Biochemist: A tryptophan on one strand of the target, a Cupin 2 conserved barrel domain-containing protein from Eubacteriales, lies against the second helix of our 63-residue minibinder.

The target is MQKVYAAKEKDIAVKYDANGFYMEELLPGTYRGGVCNYKCYLRAGSEISPRIYGEDMVVLMFGKGRGYIKTKDCLNKITEIAFYVPDFQRQPYVIHAFENMEFVYSVIKMNQWDKELYAECHTRLPFFTLISDAVIYDQDCKGPDTTSWWILSAGQLGRIMLGVVRGVGGGTVEKGHPRVAQWNYCVGNSDFLLTVEDAPAIEHKSGDWSYIPAGFDHSLVAEPGKEVFYIWFEHHIKEKDFCFTPDPEQDSVQVQ

The starting binder is SRRRRRRLRRRLRRLRRWLRRLRAYYQQVKEEGTEGTDSGRLVAAAIKVTEAQIAETIEQLRQ

Structure prediction before any mutation:
């Protein structure tokens, strides 16, 4: 059983189309849980109108370059690492690049369980944040020079979770999570090793992507003076893990 | 004002429901021993932030 998959940015031959856009599926066929990930390149001065998915969720992770996302009602400037979840049911949007942009475009299938969980979600869509606007949280288990950002936590948007870790020297060591698939999108000046149990170590540079299937212990560690900087994206592989019965007694008592 | 208090009470109900979801998920994290994962740490932090938001909202209702 393969314990880790990687797609190196250096191996992507970018060939812009007539609209200045290039897209390539990352690690096709490696995950059967309804998530497809695409690495996207949008040339400076170019613009695209992404497809509207009526029932699928879309998550965009902007790793490099400046631009904006525009809807009828809002313009969101991309001035740094940024995240966007469109209102996939109703609202067209445009992505415009001021300089060459690189981002990951993830399409997440929503089954019946996902739709039920989303209906209980109160996260307003479209969702947009710059990394600098995201909540920073402390982690005792990581080195003293690490920063962690909360982008999307459990229950905010279906079965996905999304966060960012940055550190200089050191990094993270993690027990395998038996319930989630995890992807890592390397950003900034990343230069670190991804180690997953007994698999050969993988060198990760900015722009690289990896997939760790559920249940494998792993570490993302940089040598002194080198950077670990990755967006982690997780999808729960078992729908029923997020299904819980409401507590009628608790819900009734708290009406105010 | 009456409108302000109604808005704050609605916010409090939403925050309490959210906290229940986070705690239920975190109970699974504890049962699996995955507190030290990216998602485990994030949910623990989200619980703390949500608890603080609830306390703030209660204080605002007392004014």
């Amino acid at each position: 059983m393969q314990k880790v998959y990687a797609a190196k940015e250096k191996d992507i031959a970018v060939k812009y189309d007539a609209n200045g856009f290039y897209m390539e599926e990352l690690l096709p066929g490696t995950y059967r849980g309804g998530v497809c990930n695409y690495k996207c390149y949008l040339r400076a001065g170019s613009e695209i109108s992404p497809r509207i998915y009526g029932e699928d969720m879309v998550v965009l992770m902007f790793g490099k370059g400046r631009g904006y996302i525009k809807t009828k009602d809002c313009l969101n400037k991309i001035t740094e690492i940024a995240f966007y979840v469109p209102d996939f049911q109703r609202q067209p949007y445009v992505i415009h690049a001021f300089e060459n942009m690189e981002f990951v475009y993830s399409v997440i299938k929503m089954n019946q369980w996902d739709k039920e969980l989303y209906a209980e979600c109160h996260t307003r869509l479209p969702f947009f944040t710059l990394i600098s606007d995201a909540v920073i949280y402390d982690q005792d288990c990581k080195g003293p020079d690490t920063t962690s950002w909360w982008i999307l936590s459990a229950g905010q948007l279906g079965r996905i979770m999304l966060g960012v870790v940055r550190g200089v020297g050191g990094g993270t060591v993690e027990k395998g999570h038996p319930r989630v698939a995890q992807w890592n999108y390397c950003v900034g000046n990343s230069d670190f090793l991804l180690t997953v149990e007994d698999a050969p170590a993988i060198e990760h540079k900015s722009g690289d992507w990896s997939y760790i299937p559920a249940g494998f212990d792993h570490s993302l560690v940089a040598e002194p003076g080198k950077e670990v900087f990755y967006i982690w994206f997780e999808h729960h592989i078992k729908e029923k893990d997020f299904c819980f019965t409401p507590d009628p007694e608790q819900d009734s008592v708290q009406v105010q | 004002s009456r409108r302000r208090r109604r808005r704050l009470r609605r916010r409090l109900r939403r925050l309490r429901r959210w906290l229940r979801r986070l705690r239920a998920y975190y109970q699974q994290v504890k049962e699996e021993g995955t507190e030290g994962t990216d998602s485990g740490r994030l949910v623990a932090a989200a619980i703390k932030v949500t608890e603080a938001q609830i306390a703030e909202t209660i204080e605002q209702l007392r004014q």

What surrounds that tryptophan?

Structural biologist: All structures and binding effects here are computed, not measured. That residue is Trp232, and with the target's Tyr137, Trp150 and Met161 it cradles binder Leu42. Nearby are the target's charged Lys142, Glu174 and Glu234. Throughout, residues numbered above 100 are the target's, and the rest are the binder's.

Biochemist: With that design as the parent, what does Gly36Ser + Leu42Tyr do?

Structural biologist: Loop residue Gly36 grazes Val173 and Glu174, while Leu42 occupies that hydrophobic cradle. Predicted affinity is lower. Ser36 hydrogen-bonds to the Lys175 backbone and Tyr42 to those of Leu152 and Ser153, but Val43 loses Met161. Tyrosine may be too bulky, though either mutation could be responsible.

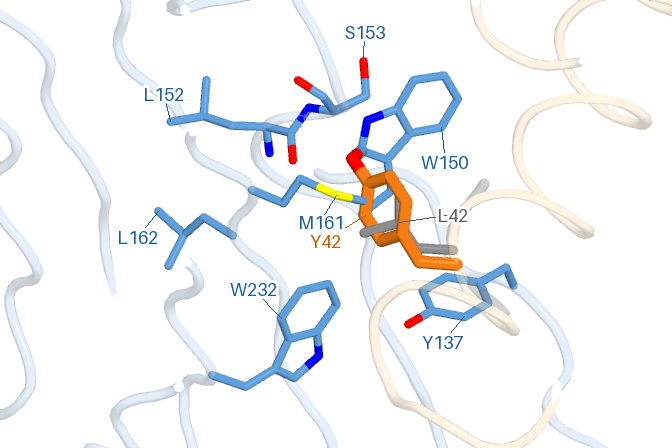
Leu42Tyr, with the old side chain gray and the new one orange, is shown among target Tyr137, Trp150, Met161 and Trp232 in blue. Here and below, any dashes link polar atoms that lie close in one sampled model; the discussion ignores those that don't recur across predictions.

Biochemist: And Trp18Leu + Ser39Asp?

Structural biologist: Trp18, on helix 1, rests against Gln156. Ser39, on helix 2, touches Met161 and Trp232 and hydrogen-bonds to Glu234. This variant is predicted to bind far worse. The binder shifts, leaving Leu18 against Gly155 and Gln156, and Asp39 against His177. Repulsion from Glu234 plausibly displaces the aspartate.

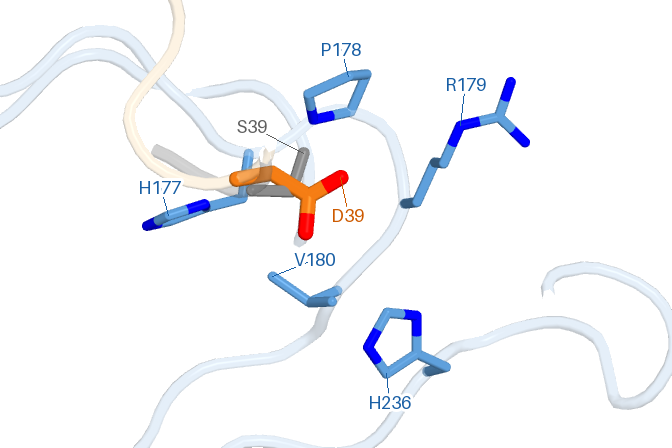
Ser39Asp is shown near target His177, Pro178 and Arg179, with the old binder superimposed on the new pose.

Biochemist: What about Glu32Asp + Arg41Gln?

Structural biologist: Glu32, on helix 1, forms a salt bridge with Arg179. Arg41, on helix 2, lies against Gln139, Cys141 and Lys142. The modelled interface improves, and this becomes the parent. Asp32 keeps the bridge, while Gln41 retains Gln139 and Cys141. Removing a positive charge beside Lys142 may help, but neither mutation appears alone.

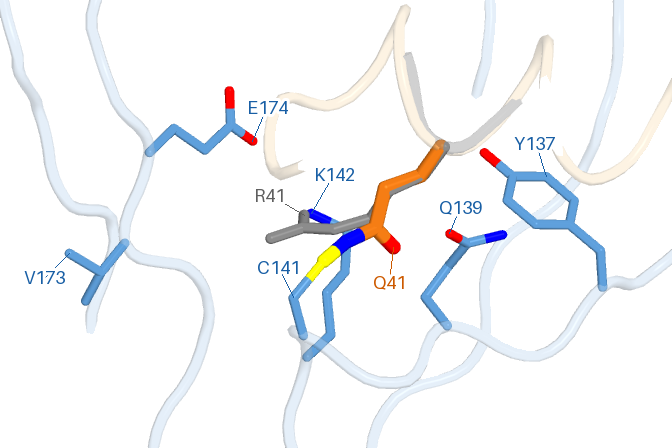
Arg41Gln is shown with target Gln139, Cys141 and Lys142.

Biochemist: How does Arg20Phe + Leu22Ile fare?

Structural biologist: On helix 1, Arg20 pairs with Asp251, and Leu22 brushes Ser153, Ala154 and Phe244. Predicted affinity is about the same, so the parent stays. Phe20 meets Thr245, Pro246 and Asp247, perhaps offsetting the lost salt bridge, and Ile22 only skims Ala154.

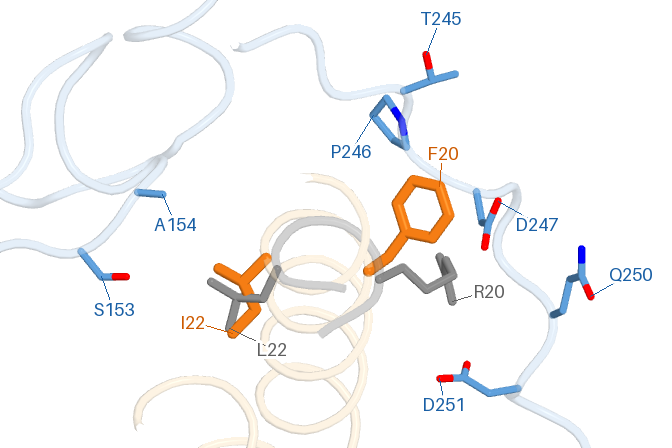
Arg20Phe + Leu22Ile is shown with target Ala154, Pro246 and Asp251.

Biochemist: What happens with Asp38Lys?

Structural biologist: Asp38, on helix 2, forms a salt bridge with Lys142, hydrogen-bonds to Tyr230 and touches Trp232, but sits near negatively charged Glu174. Expected affinity hardly changes, and the parent is kept. Lys38 pairs with Glu174 while giving up the Lys142 bridge and Tyr230 hydrogen bond, apparently an even trade.

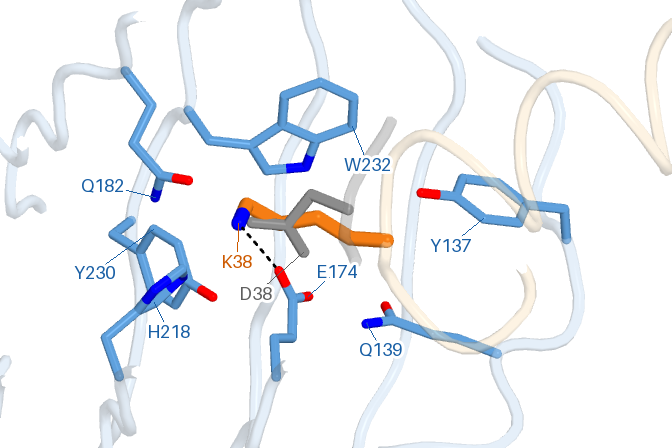
Asp38Lys is shown among target Glu174, Tyr230 and Trp232.

Biochemist: And Arg17Lys?

Structural biologist: Arg17, on helix 1, makes a salt bridge with Asp251. The variant is predicted to bind about as well and is set aside. Lys17 touches Pro246 instead, suggesting that the bridge contributes little.

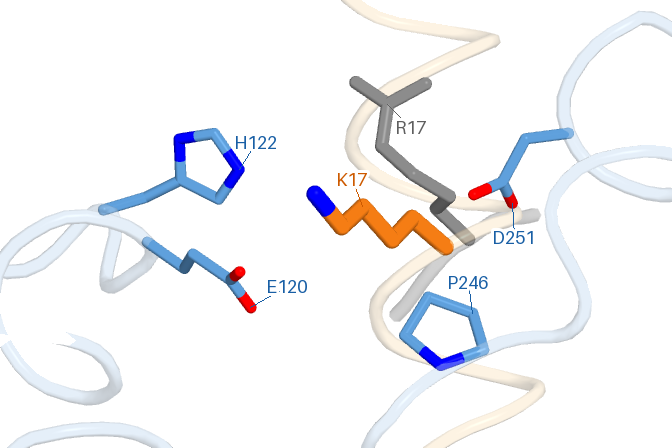
Arg17Lys is shown with target Pro246 and Asp251.

Biochemist: What of Arg13Tyr?

Structural biologist: Arg13, a turn earlier, has no persistent target contact. Computed affinity holds level, leaving the parent in place. Tyr13 finds no lasting partner either, which probably explains it.

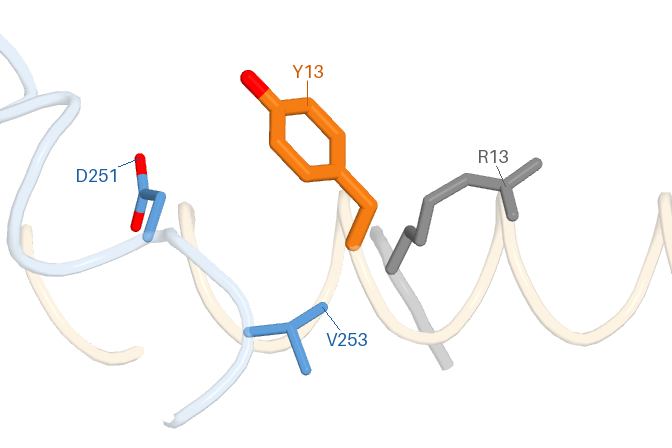
Arg13Tyr is shown with target Asp251 and Val253.

Biochemist: How about Asp38Trp?

Structural biologist: Again the aspartate sits among Lys142, Glu174, Tyr230 and Trp232. The mutation is predicted to destabilize the complex greatly. The binder cannot be placed reliably, so its new contacts are unknown. An indole is probably too large for this polar pocket.

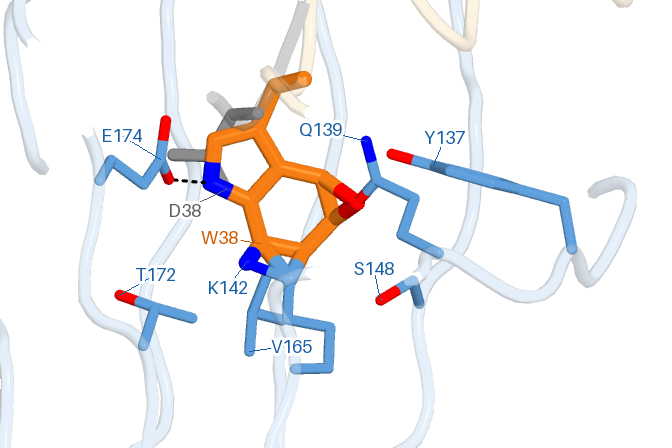
Asp38Trp is shown with target Gln139, Lys142 and Glu174.

Biochemist: What does Asp32Tyr + Leu42Ala do?

Structural biologist: Asp32 pairs with Arg179, and Leu42 touches Tyr137, Trp150, Ser153, Met161 and Trp232. The modelled interface deteriorates. Tyr32 exchanges the salt bridge for a hydrogen bond, and Ala42 reaches only Tyr137 and Trp232. The lost charge pair, the underfilled cradle or both could account for it.

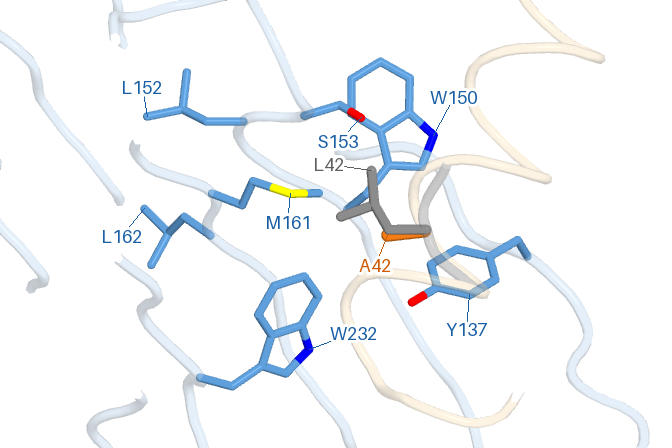
Leu42Ala is shown among target Tyr137, Trp150, Met161 and Trp232.

Biochemist: And Asp38Asn?

Structural biologist: The parent's carboxylate faces both attraction from Lys142 and repulsion from Glu174. Predicted affinity is higher, making this the parent. Asn38 hydrogen-bonds to Gln139, Lys142, Glu174 and Tyr230 and still touches Trp232. A small neutral amide both donates and accepts hydrogen bonds, so it likely suits both charged neighbours, whereas aspartate and lysine each suit only one.

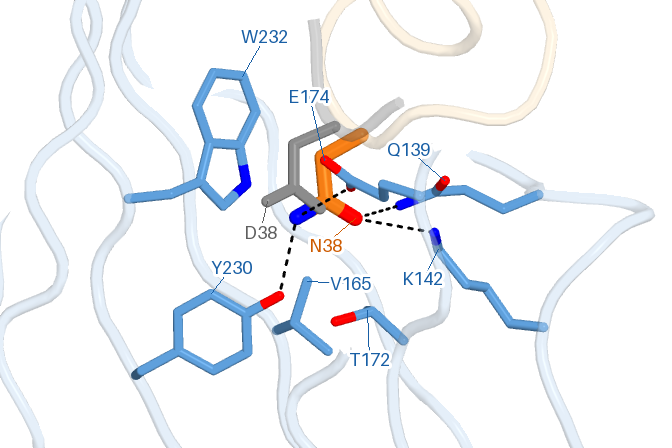
Asp38Asn is shown among target Gln139, Lys142, Glu174 and Tyr230.

Biochemist: What follows from Trp18Ile?

Structural biologist: Trp18 now lies along Ala154, Gly155 and Gln156. Predicted binding is essentially unchanged, and the parent stands. Ile18 makes no persistent contact, while Leu22 settles against Ala154. The large ring seems dispensable.

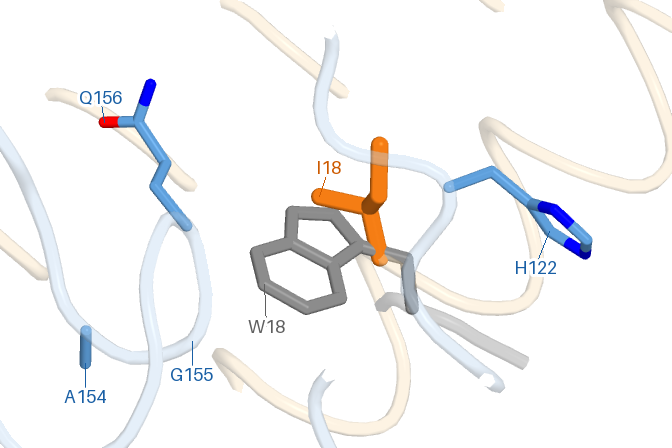
Trp18Ile is shown with target Ala154, Gly155 and Gln156.

Biochemist: How does Arg20Leu + Tyr25Gln compare?

Structural biologist: Arg20 touches Gln250. Tyr25, also on helix 1, nestles among Ala154, Met161, Phe242 and Phe244 and hydrogen-bonds to His236. Together the mutations are expected to reduce affinity. Leu20 grazes Asp247, and Gln25 keeps only Phe242. Lost aromatic packing is the likelier cause, since position 20 tolerates phenylalanine, but the effects are not separated.

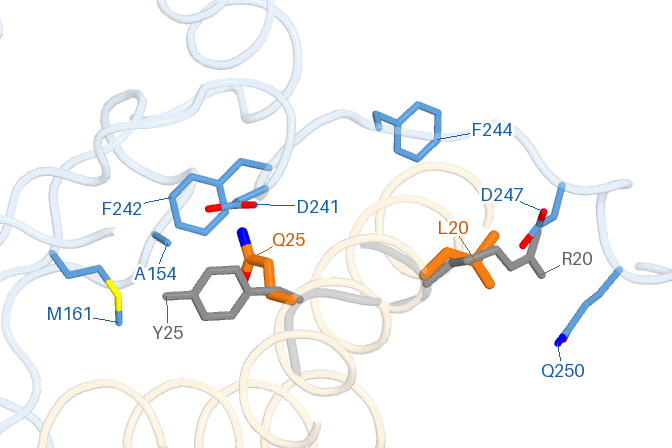
Arg20Leu + Tyr25Gln is shown with target Met161, Phe242, Phe244 and Gln250.

Biochemist: What about Leu12Met + Ser39Asp?

Structural biologist: Leu12, on helix 1, has no regular target partner, while Ser39 hydrogen-bonds to Glu234. The variant is predicted to bind worse. Met12 also stays unengaged. Asp39 keeps Met161 and Trp232 and hydrogen-bonds to His177, but puts its charge beside Glu234. Both variants carrying this aspartate lose ground, which points toward repulsion.

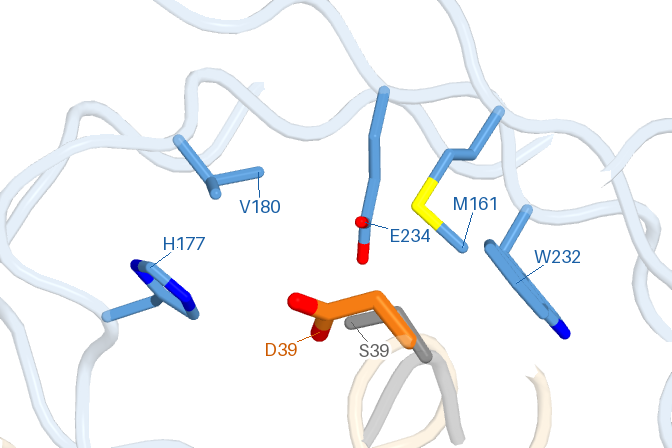
Ser39Asp is shown among target Met161, His177, Trp232 and Glu234.

Biochemist: And Gly36Phe + Ala46His?

Structural biologist: Gly36 only skims the target around Cys141 and Glu174, and Ala46, on helix 2, touches Trp150. The pair is predicted to stabilize the complex and joins the parent. Phe36 rests on Asp140 and Cys141. His46 keeps Trp150, reaches Gln156 and hydrogen-bonds to Ser153. Both seem to fill unused space, and either could supply the gain.

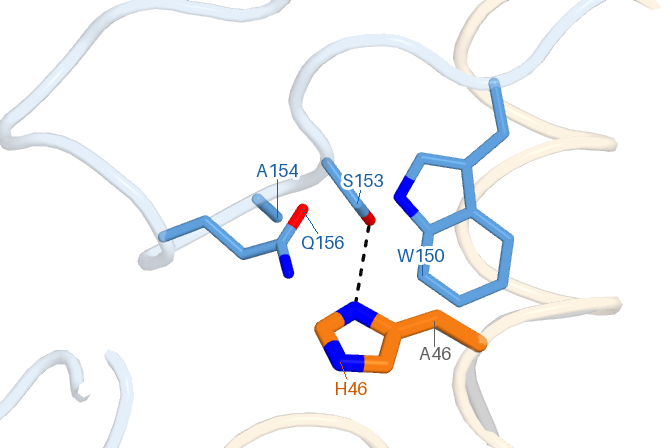
Ala46His is shown with target Trp150, Ser153 and Gln156.

Biochemist: What does Arg20Lys + Arg21Tyr do?

Structural biologist: On helix 1, Arg20 brushes Pro246, while Arg21 pairs with Glu120 and touches Phe244. Modelled affinity is comparable, so the parent remains. Lys20 grazes Gln250, and Tyr21 lies against Gly155, Phe242 and Phe244, perhaps compensating for the lost salt bridge.

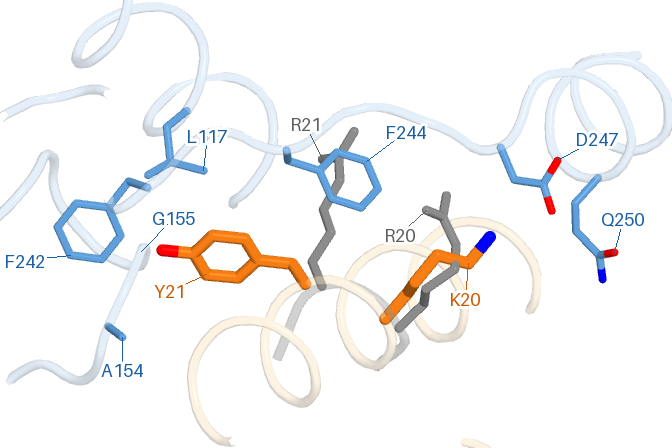
Arg20Lys + Arg21Tyr is shown with target Gly155, Phe242, Phe244 and Gln250.

Biochemist: Which design comes out best overall?

Structural biologist: The one carrying Glu32Asp + Gly36Phe + Asp38Asn + Arg41Gln + Ala46His. It is predicted to bind far better than the start, with a confidently modelled interface.

Its sequence is SRRRRRRLRRRLRRLRRWLRRLRAYYQQVKEDGTEFTNSGQLVAAHIKVTEAQIAETIEQLRQ

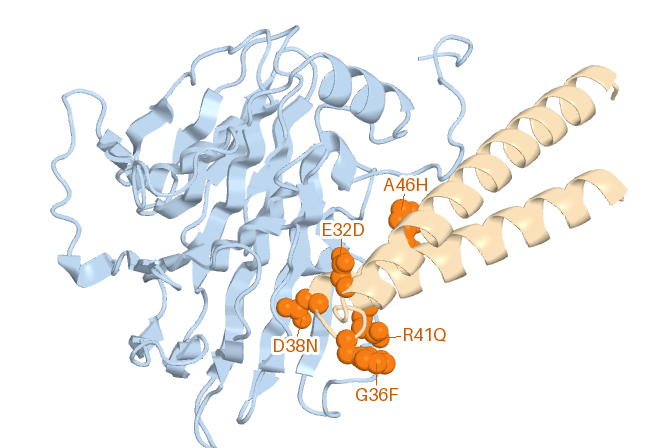
The final complex shows the target in pale blue and the binder in pale orange, with side chains that differ from the start as orange spheres.

Biochemist: So what does this target want from a binder?

Structural biologist: The predictions favor a closely fitted helix 2. The clearest preference is a small neutral amide at binder position 38, between the target's Lys142 and Glu174. The other preferences rest on paired mutations: a small hydroxyl at 39 for Glu234, and a medium aliphatic side chain at 42 for the cradle around Trp232. On helix 1, they favor tyrosine at 25 against His236 and Phe242, and an acid at 32 facing Arg179. Neutral Gln41 is favored together with Asp32, and Phe36 together with His46.

They argue against great bulk at 38 and, less directly, against negative charge at 39, tyrosine or alanine at 42, and losing the ring at 25. Binder positions 13, 17, 18 and 20 to 22 accept some substitutions with little change in predicted affinity.